Side-chain replacements in an antibody against a Leptospira AlpA family regulator

Our target is an AlpA family transcriptional regulator from Leptospira, or possibly one domain of it: MNALATKTSKIKLSSHIRKLFYSPKEFGRILGKSEKTILRWDERGDFPFPRYDFGERSSGWLISDVEKWLNSRASKKDKT

We start from this antibody Fv, with its heavy chain (HC) and light chain (LC) each numbered sequentially: VH: EVQLVESGGGLVQPGGSLRLSCAASGFTSPGANMHWVRQAPGKGLEWVAKINPGLGKTYYADSVKGRFTISADTSKNTAYLQMNSLRAEDTAVYYCSRPGLVETLTSLAYWGQGTLVTVSS VL: DIQMTQSPSSLSASVGDRVTITCRASQDIDDELAWYQQKPGKAPKLLIYSASSLESGVPSRFSGSRSGTDFTLTISSLQPEDFATYYCQQSNDYGLWTFGQGTKVEIK

Predicted structure:
Amino acid sequence: MNALATKTSKIKLSSHIRKLFYSPKEFGRILGKSEKTILRWDERGDFPFPRYDFGERSSGWLISDVEKWLNSRASKKDKT
Amino acid sequence: EVQLVESGGGLVQPGGSLRLSCAASGFTSPGANMHWVRQAPGKGLEWVAKINPGLGKTYYADSVKGRFTISADTSKNTAYLQMNSLRAEDTAVYYCSRPGLVETLTSLAYWGQGTLVTVSS
Amino acid sequence: DIQMTQSPSSLSASVGDRVTITCRASQDIDDELAWYQQKPGKAPKLLIYSASSLESGVPSRFSGSRSGTDFTLTISSLQPEDFATYYCQQSNDYGLWTFGQGTKVEIK
Repeated sequence: MNALATKTSKIKLSSHIRKLFYSPKEFGRILGKSEKTILRWDERGDFPFPRYDFGERSSGWLISDVEKWLNSRASKKDKT
Repeated sequence: EVQLVESGGGLVQPGGSLRLSCAASGFTSPGANMHWVRQAPGKGLEWVAKINPGLGKTYYADSVKGRFTISADTSKNTAYLQMNSLRAEDTAVYYCSRPGLVETLTSLAYWGQGTLVTVSS
Repeated sequence: DIQMTQSPSSLSASVGDRVTITCRASQDIDDELAWYQQKPGKAPKLLIYSASSLESGVPSRFSGSRSGTDFTLTISSLQPEDFATYYCQQSNDYGLWTFGQGTKVEIK
């Protein structure tokens, strides 16, 4: 979902949208990395899924994308 | 069993072009980045290029920028390196490589055996 | 541009020796440093990621450490299969990953 948060109902729409996403701080907690590191990795293209910008310094990654990635069962063969 | 297999190397004259392929198998990780790393005879490793195939983002070392193009066909699990305007200093074994999962995301956990490119008149 | 200065360029050692190889980064790279082993005619093999974390299947005699911008690979007791060339590599820079120049470990 390429969502730019709209101004129609800022607080309400932002809250609904945020439930579908991890913030940089939340994603950092999951990976054991700082928010700054997560943003740096994203800017380098290290993640295989997009970051969505909601405006006003608000952004995140779809929970479904992150969890699919974390649960991707590239067999143990990914680690020859 | 995971594998990366490079192909397309050979002898080419300066100013010529060559296209390398890297076929990946046994990986189930979506949109994993692919890298090219080269090694000139008797020399060390030099990172060349990276692609994020899920997002189509590409990155290049300054030494190849404008001459080389990395691309990917995710339906074939294959990355490519189109090398144009080749020079003698591009002579090297070219490895394709990729990161591992989460903890090795910023490292190159998997490597092919390499394909030799010789640029000589 | 982040430069990786690796030392020594080569060393001679005997089986059982403790071997230490260092890399210095020209600026702060956090812990985004990896160590690789390469034997003649073979592709590199990842040993250490994130400065000090051991890759799966790598023997515990290999270890990595960090002090500021100085990084160290240690082999606690050199084995015959450890004679190889070792490279450090930083991944901190946007789109510009760089390797050290390598350290060749030879039989004494």

Every structure and binding outcome here is a computed prediction, not a measurement.

The first mutant is HC Y59V + LC S56N. HC Y59 rests against target R44 and hydrogen bonds to the backbone of target R44 and G45, while LC S56 has no consistent partner. The mutant comes out about level in the prediction, so the starting design remains the running best. Its placement on the target is uncertain, and we cannot tell why losing the tyrosine costs so little.

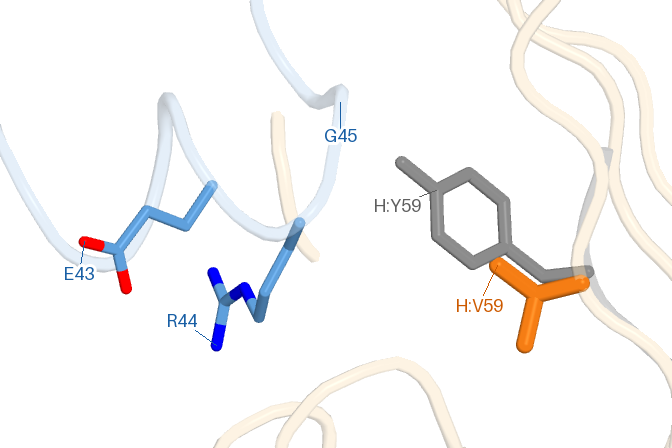
HC Y59V is overlaid on the earlier pose near target E43, R44 and G45, with the old side chain gray, the new one orange and the target blue. Here and below, any dashes link polar atoms that lie close in one sampled model; the discussion ignores those that don't recur across predictions.

Next comes LC N92D, in the third light-chain loop, where the asparagine's backbone hydrogen bonds to target R44. This mutant is expected to be a stronger binder and becomes the running best. The antibody shifts, leaving the aspartate only grazing target R44, which also loses contacts with LC S91 and Y94. In exchange, HC L101 meets target L70 and HC V102 meets target L31. The gain may come from this hydrophobic packing, or from added negative charge near a basic patch.

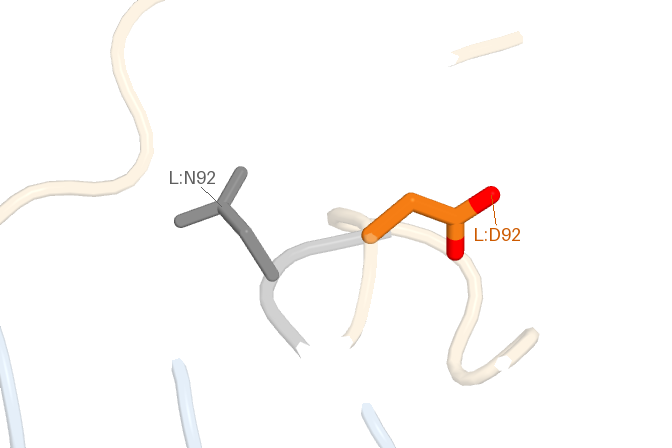
LC N92D is shown with the old binder overlaid on the new pose and no target residue near enough to draw.

On that background we try HC N33T + LC E55D. HC N33 hydrogen bonds to the backbone of target G45, and LC E55 makes no lasting contact. The pair comes out behind in the prediction. The threonine only brushes target G45, LC D55 stays unengaged, and a shift in pose separates HC L101 from target L70. Threonine may be too short to make the amide's bond, though either replacement could contribute.

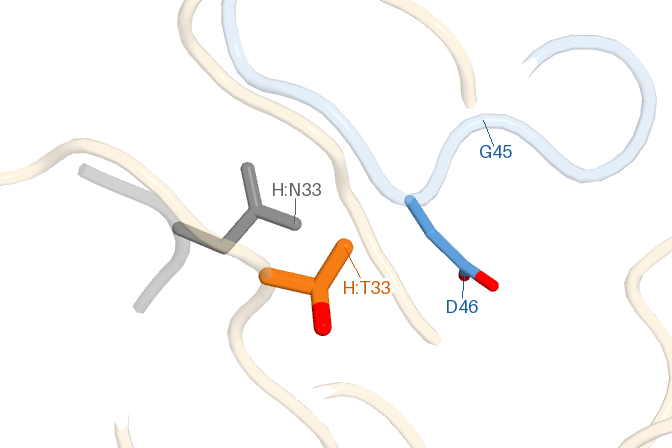
HC N33T is shown beside target G45 and D46.

Now consider HC N52Y. This asparagine, in the second heavy-chain loop, hydrogen bonds to the backbone of target G45 and F47. The mutant is expected to be a much weaker binder, and no reliable pose emerges. A small amide can sit close against a loop's backbone, whereas a tyrosine ring probably neither fits nor reproduces those bonds.

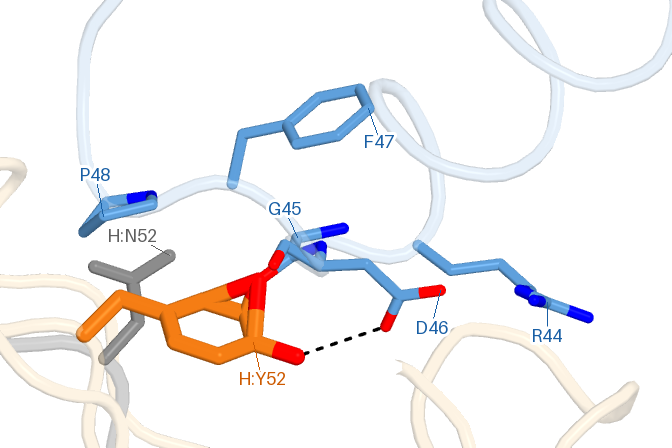
HC N52Y is shown with the target stretch from R44 to P48.

HC Y110F removes the hydroxyl from a tyrosine that lies against target A74 and S75 and hydrogen bonds to the latter's backbone. Predicted binding is essentially unchanged, and the running best keeps its tyrosine. The phenylalanine holds no stable contact, which suggests that these interactions near the target's tail contribute little.

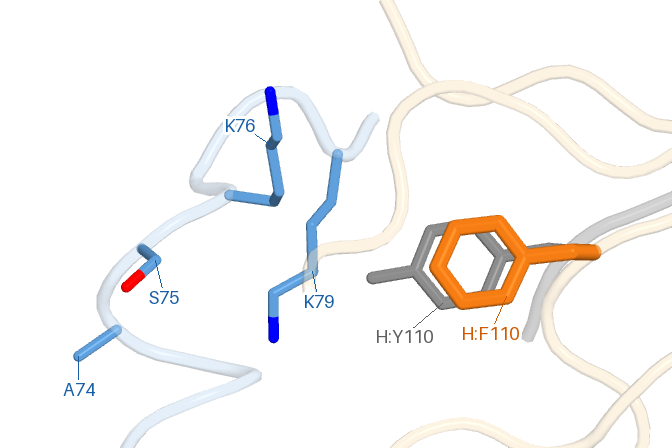
HC Y110F is shown near target A74, S75, K76 and K79.

We turn to HC Y59Q + LC S50Q. In the running best, HC Y59 hydrogen bonds to the backbone of target R44, and LC S50 just grazes target K33. This mutant comes out behind in the prediction. Without a dependable pose, the contacts cannot explain the loss or tell us which glutamine is responsible.

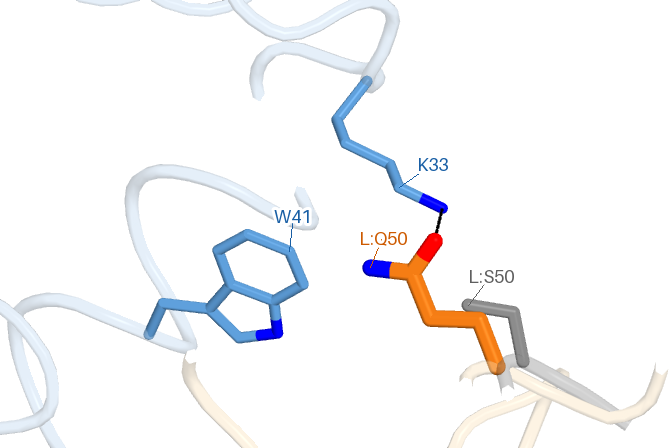
LC S50Q is shown with target K33 and W41.

HC V102Y takes us into the third heavy-chain loop, where the valine nestles against target L31 and W69. The mutant falls far behind in the prediction and cannot be placed with confidence. Aromatic rings often suit hydrophobic surfaces, but this spot may only have room for something compact.

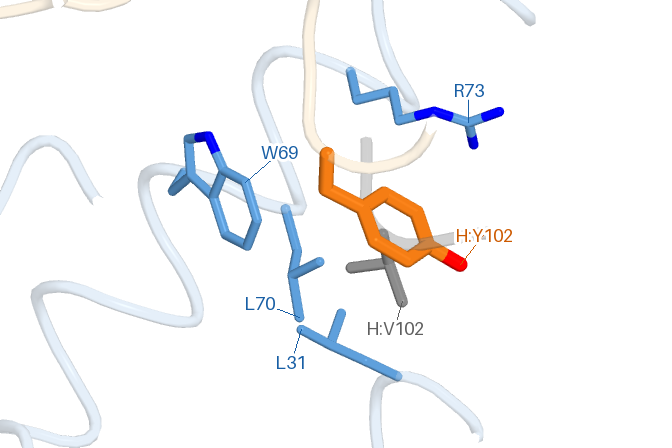
HC V102Y is shown among target L31, W69, L70 and R73.

The next replacement, HC K57Y, changes a lysine in the second heavy-chain loop that has no regular partner on the target. It is expected to give a much weaker binder. The pose is unresolved, and no lost contact accounts for the result. The ring might crowd its neighbours, or the charge might matter at a distance, but both ideas are guesses.

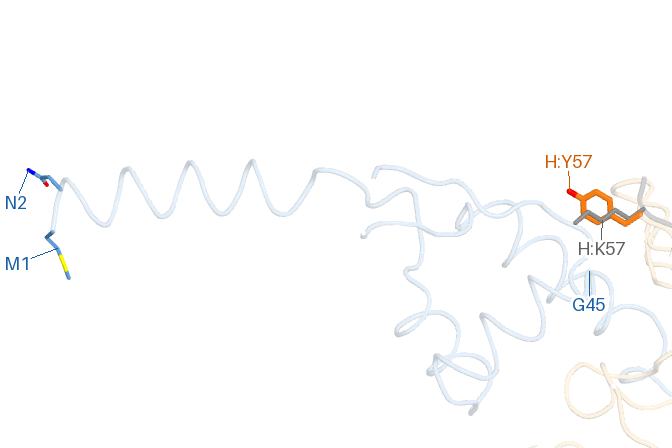
HC K57Y is shown with target M1, N2 and G45.

With LC E32Q we keep a side chain's shape and remove its charge. The glutamate forms salt bridges with target R40 and R44 and a hydrogen bond with target W41. The mutant comes out far behind in the prediction, with no trustworthy pose. Glutamine can still hydrogen bond, so the likely loss is the negative charge facing the arginines.

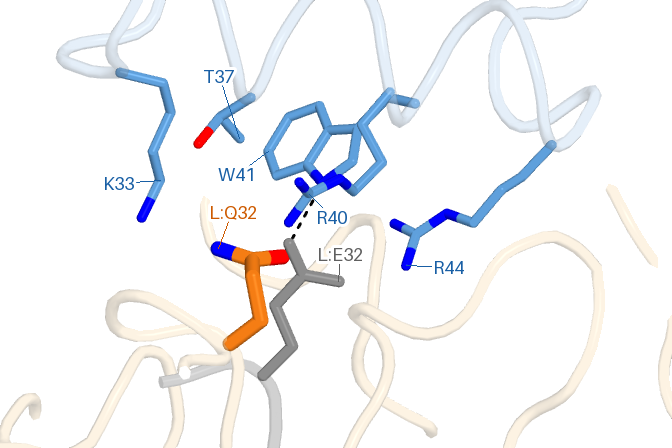
LC E32Q is shown with target K33, T37, R40, W41 and R44.

Now we try HC L105E. The leucine sits among target W41, D46, F47 and W69. This mutant is expected to be a far weaker binder, and its position on the target is unclear. Burying a carboxylate among aromatic rings is generally costly, and the nearby target D46 probably adds repulsion.

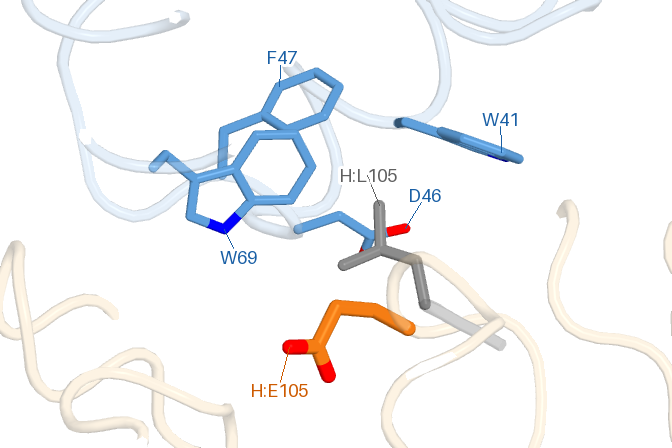
HC L105E is shown among target W41, D46, F47 and W69.

HC N33L + HC G100L introduces two leucines. HC N33 bonds to the backbone of target G45, while HC G100 has no persistent contact. The pair comes out behind in the prediction and yields no convincing pose. Leucine's side chain cannot hydrogen bond, which fits the earlier result with threonine at HC position 33, but replacing the glycine could also strain its loop.

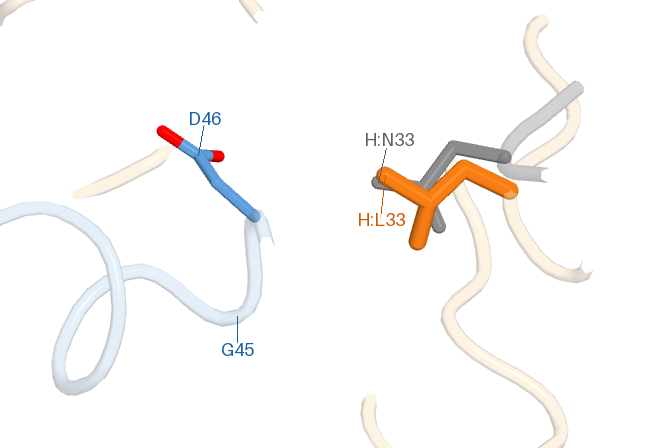
HC N33L is shown next to target G45 and D46.

HC L55I moves the branch point of a side chain that leans on target F49 and P50. The mutant is expected to be a stronger binder, and the replacement joins LC N92D in the running best. Isoleucine keeps the same partners, while HC Y59 loses its bond to the backbone of target R44 and HC L101 leaves target L70. The contacts do not explain the gain, although the stiffer side chain may fit more snugly.

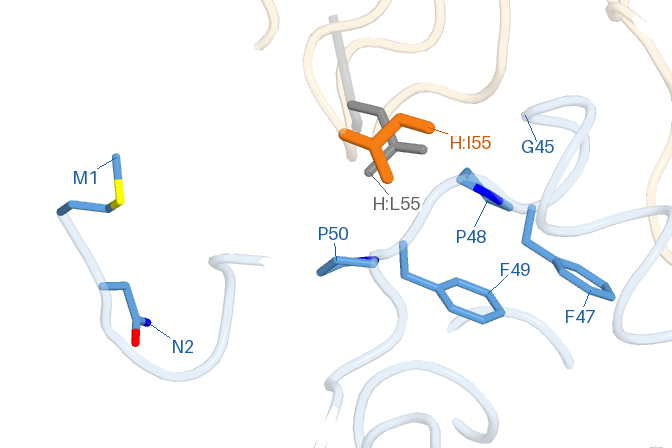
HC L55I is shown with nearby target residues, including F47, P48, F49 and P50.

From there we make HC G31Y + HC V102D. The glycine only skims target P48, and the valine now lies against target L31, W69 and R73. This mutant is expected to be a weaker binder. The tyrosine still only skims target P48, and the aspartate keeps just a faint touch on target R73. The pose moves, restoring the contacts of HC Y59 with target R44 and G45. Losing the valine's hydrophobic packing is a plausible cause, though the pair does not isolate it.

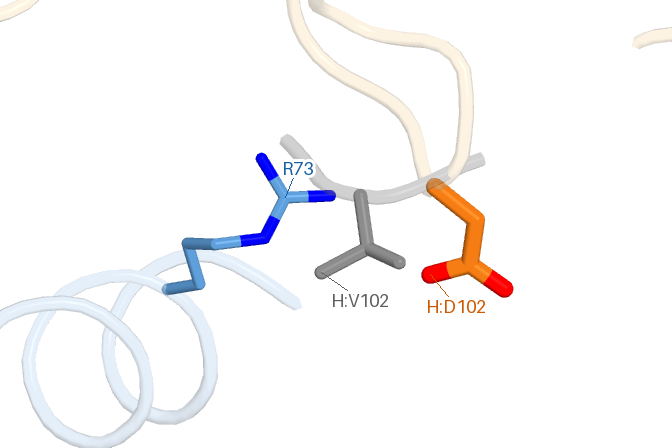
HC V102D is shown near target R73, with the old binder overlaid on the new pose.

HC V102D + HC L105P changes that same valine together with the leucine that contacts target W41, D46, F47 and W69. The mutant comes out far behind in the prediction. In an altered pose, the aspartate lies against target K77, the proline reaches only target W41 and D46, and HC T104 also meets target W41. Both replaced positions have let go of target W69, so the hydrophobic centre of the interface seems to have loosened.

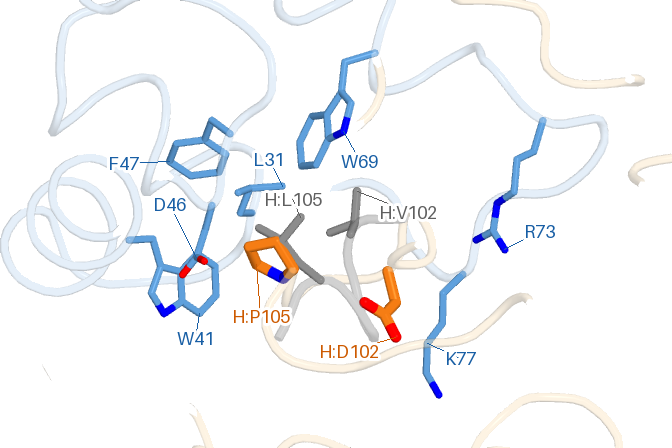
HC V102D + HC L105P is shown with target L31, W41, D46, F47, W69, R73 and K77.

Next is HC L101D + LC E32D. The leucine rests on target R73, while the glutamate pairs with target R40 and R44 and both touches and hydrogen bonds to target W41. The mutant comes out ahead in the prediction, and both replacements enter the running best. HC D101 stays against target R73, where a negative charge plausibly helps. LC D32 keeps target W41 and R44 but gives up R40. Elsewhere, LC D30 trades its salt bridge with target R40 for a hydrogen bond to target T37, LC S91 meets target R44, and HC V102 leaves target L31. Neither replacement can take sole credit, but the shorter acid appears acceptable at LC position 32.

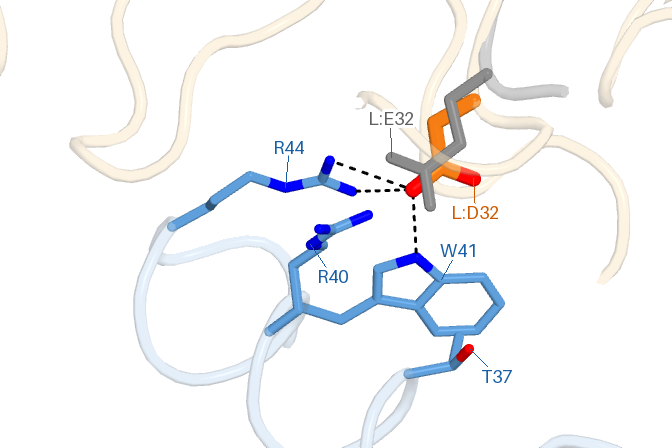
LC E32D is shown with target T37, R40, W41 and R44.

We then try HC G31Y + LC I29L. The glycine is in marginal contact with target P48, as is the isoleucine with target R40. This mutant is expected to be a stronger binder, and we carry both replacements forward. The new side chains are just as marginal. However, HC V2 now meets target S75, HC F27 meets target A74, and HC T28 moves its hydrogen bond from the backbone of target S72 to that of R73, while HC E103 loses a salt bridge with target R73. The benefit may therefore be indirect. It also hints that HC V102D was the liability when paired with HC G31Y.

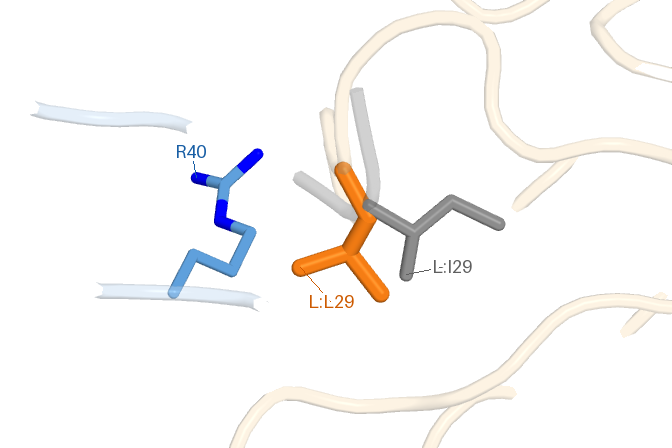
LC I29L is shown beside target R40.

Now take HC L105P alone, with the leucine still seated among target W41, D46, F47 and W69. The mutant comes out far behind in the prediction. Proline again loses target F47 and W69. As the pose shifts, the newly gained contacts of HC V2, F27 and T28 disappear, although HC K50 pairs with target D46, HC T28 bonds to target S72 and HC G100 to target R73. Proline by itself is enough for a large predicted loss, probably because it has less reach and constrains the loop.

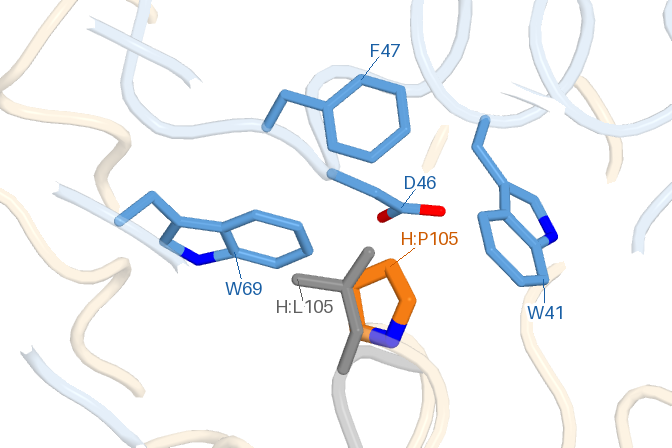
HC L105P is shown among target W41, D46, F47 and W69.

The best design overall thus carries HC G31Y + HC L55I + HC L101D + LC I29L + LC E32D + LC N92D. It is expected to be a much stronger binder than the start, though confidence in its modelled interface is only moderate. Here is its sequence: VH: EVQLVESGGGLVQPGGSLRLSCAASGFTSPYANMHWVRQAPGKGLEWVAKINPGIGKTYYADSVKGRFTISADTSKNTAYLQMNSLRAEDTAVYYCSRPGDVETLTSLAYWGQGTLVTVSS VL: DIQMTQSPSSLSASVGDRVTITCRASQDLDDDLAWYQQKPGKAPKLLIYSASSLESGVPSRFSGSRSGTDFTLTISSLQPEDFATYYCQQSDDYGLWTFGQGTKVEIK

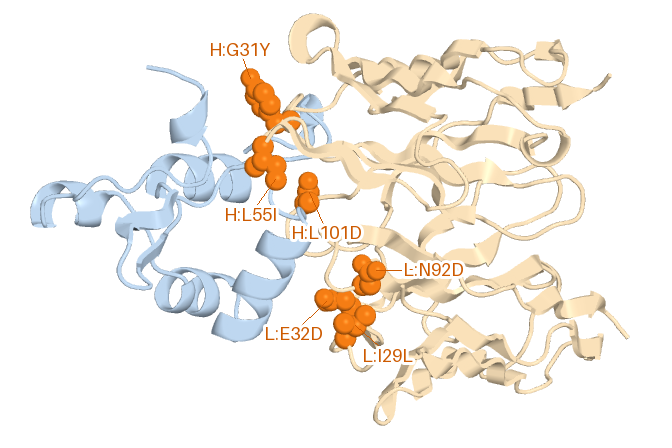
The whole final complex is shown with the target pale blue, the binder pale orange and the side chains that differ from the start as orange spheres.

So what does this target want? The predictions favor a hydrophobic centre, with leucine at HC position 105 reaching target W41, F47 and W69, and a compact valine at HC position 102 against target W69 and L70. Beside it, they favor an acid at LC position 32, facing target W41 and R44. Aspartate is also favored at LC position 92 and, as part of a pair, at HC position 101. Along the target loop from G45 to P50, they favor asparagine for backbone hydrogen bonds at HC position 52 and probably 33, and isoleucine over leucine at HC position 55.

The predictions argue against neutralizing LC position 32, putting an acid or proline at HC position 105, or introducing tyrosine at HC positions 52, 57 or 102. An acid at HC position 102 is probably best avoided too. Negative charge seems to suit positions facing the target's arginines, while its aromatic patch calls for well-fitted aliphatic side chains.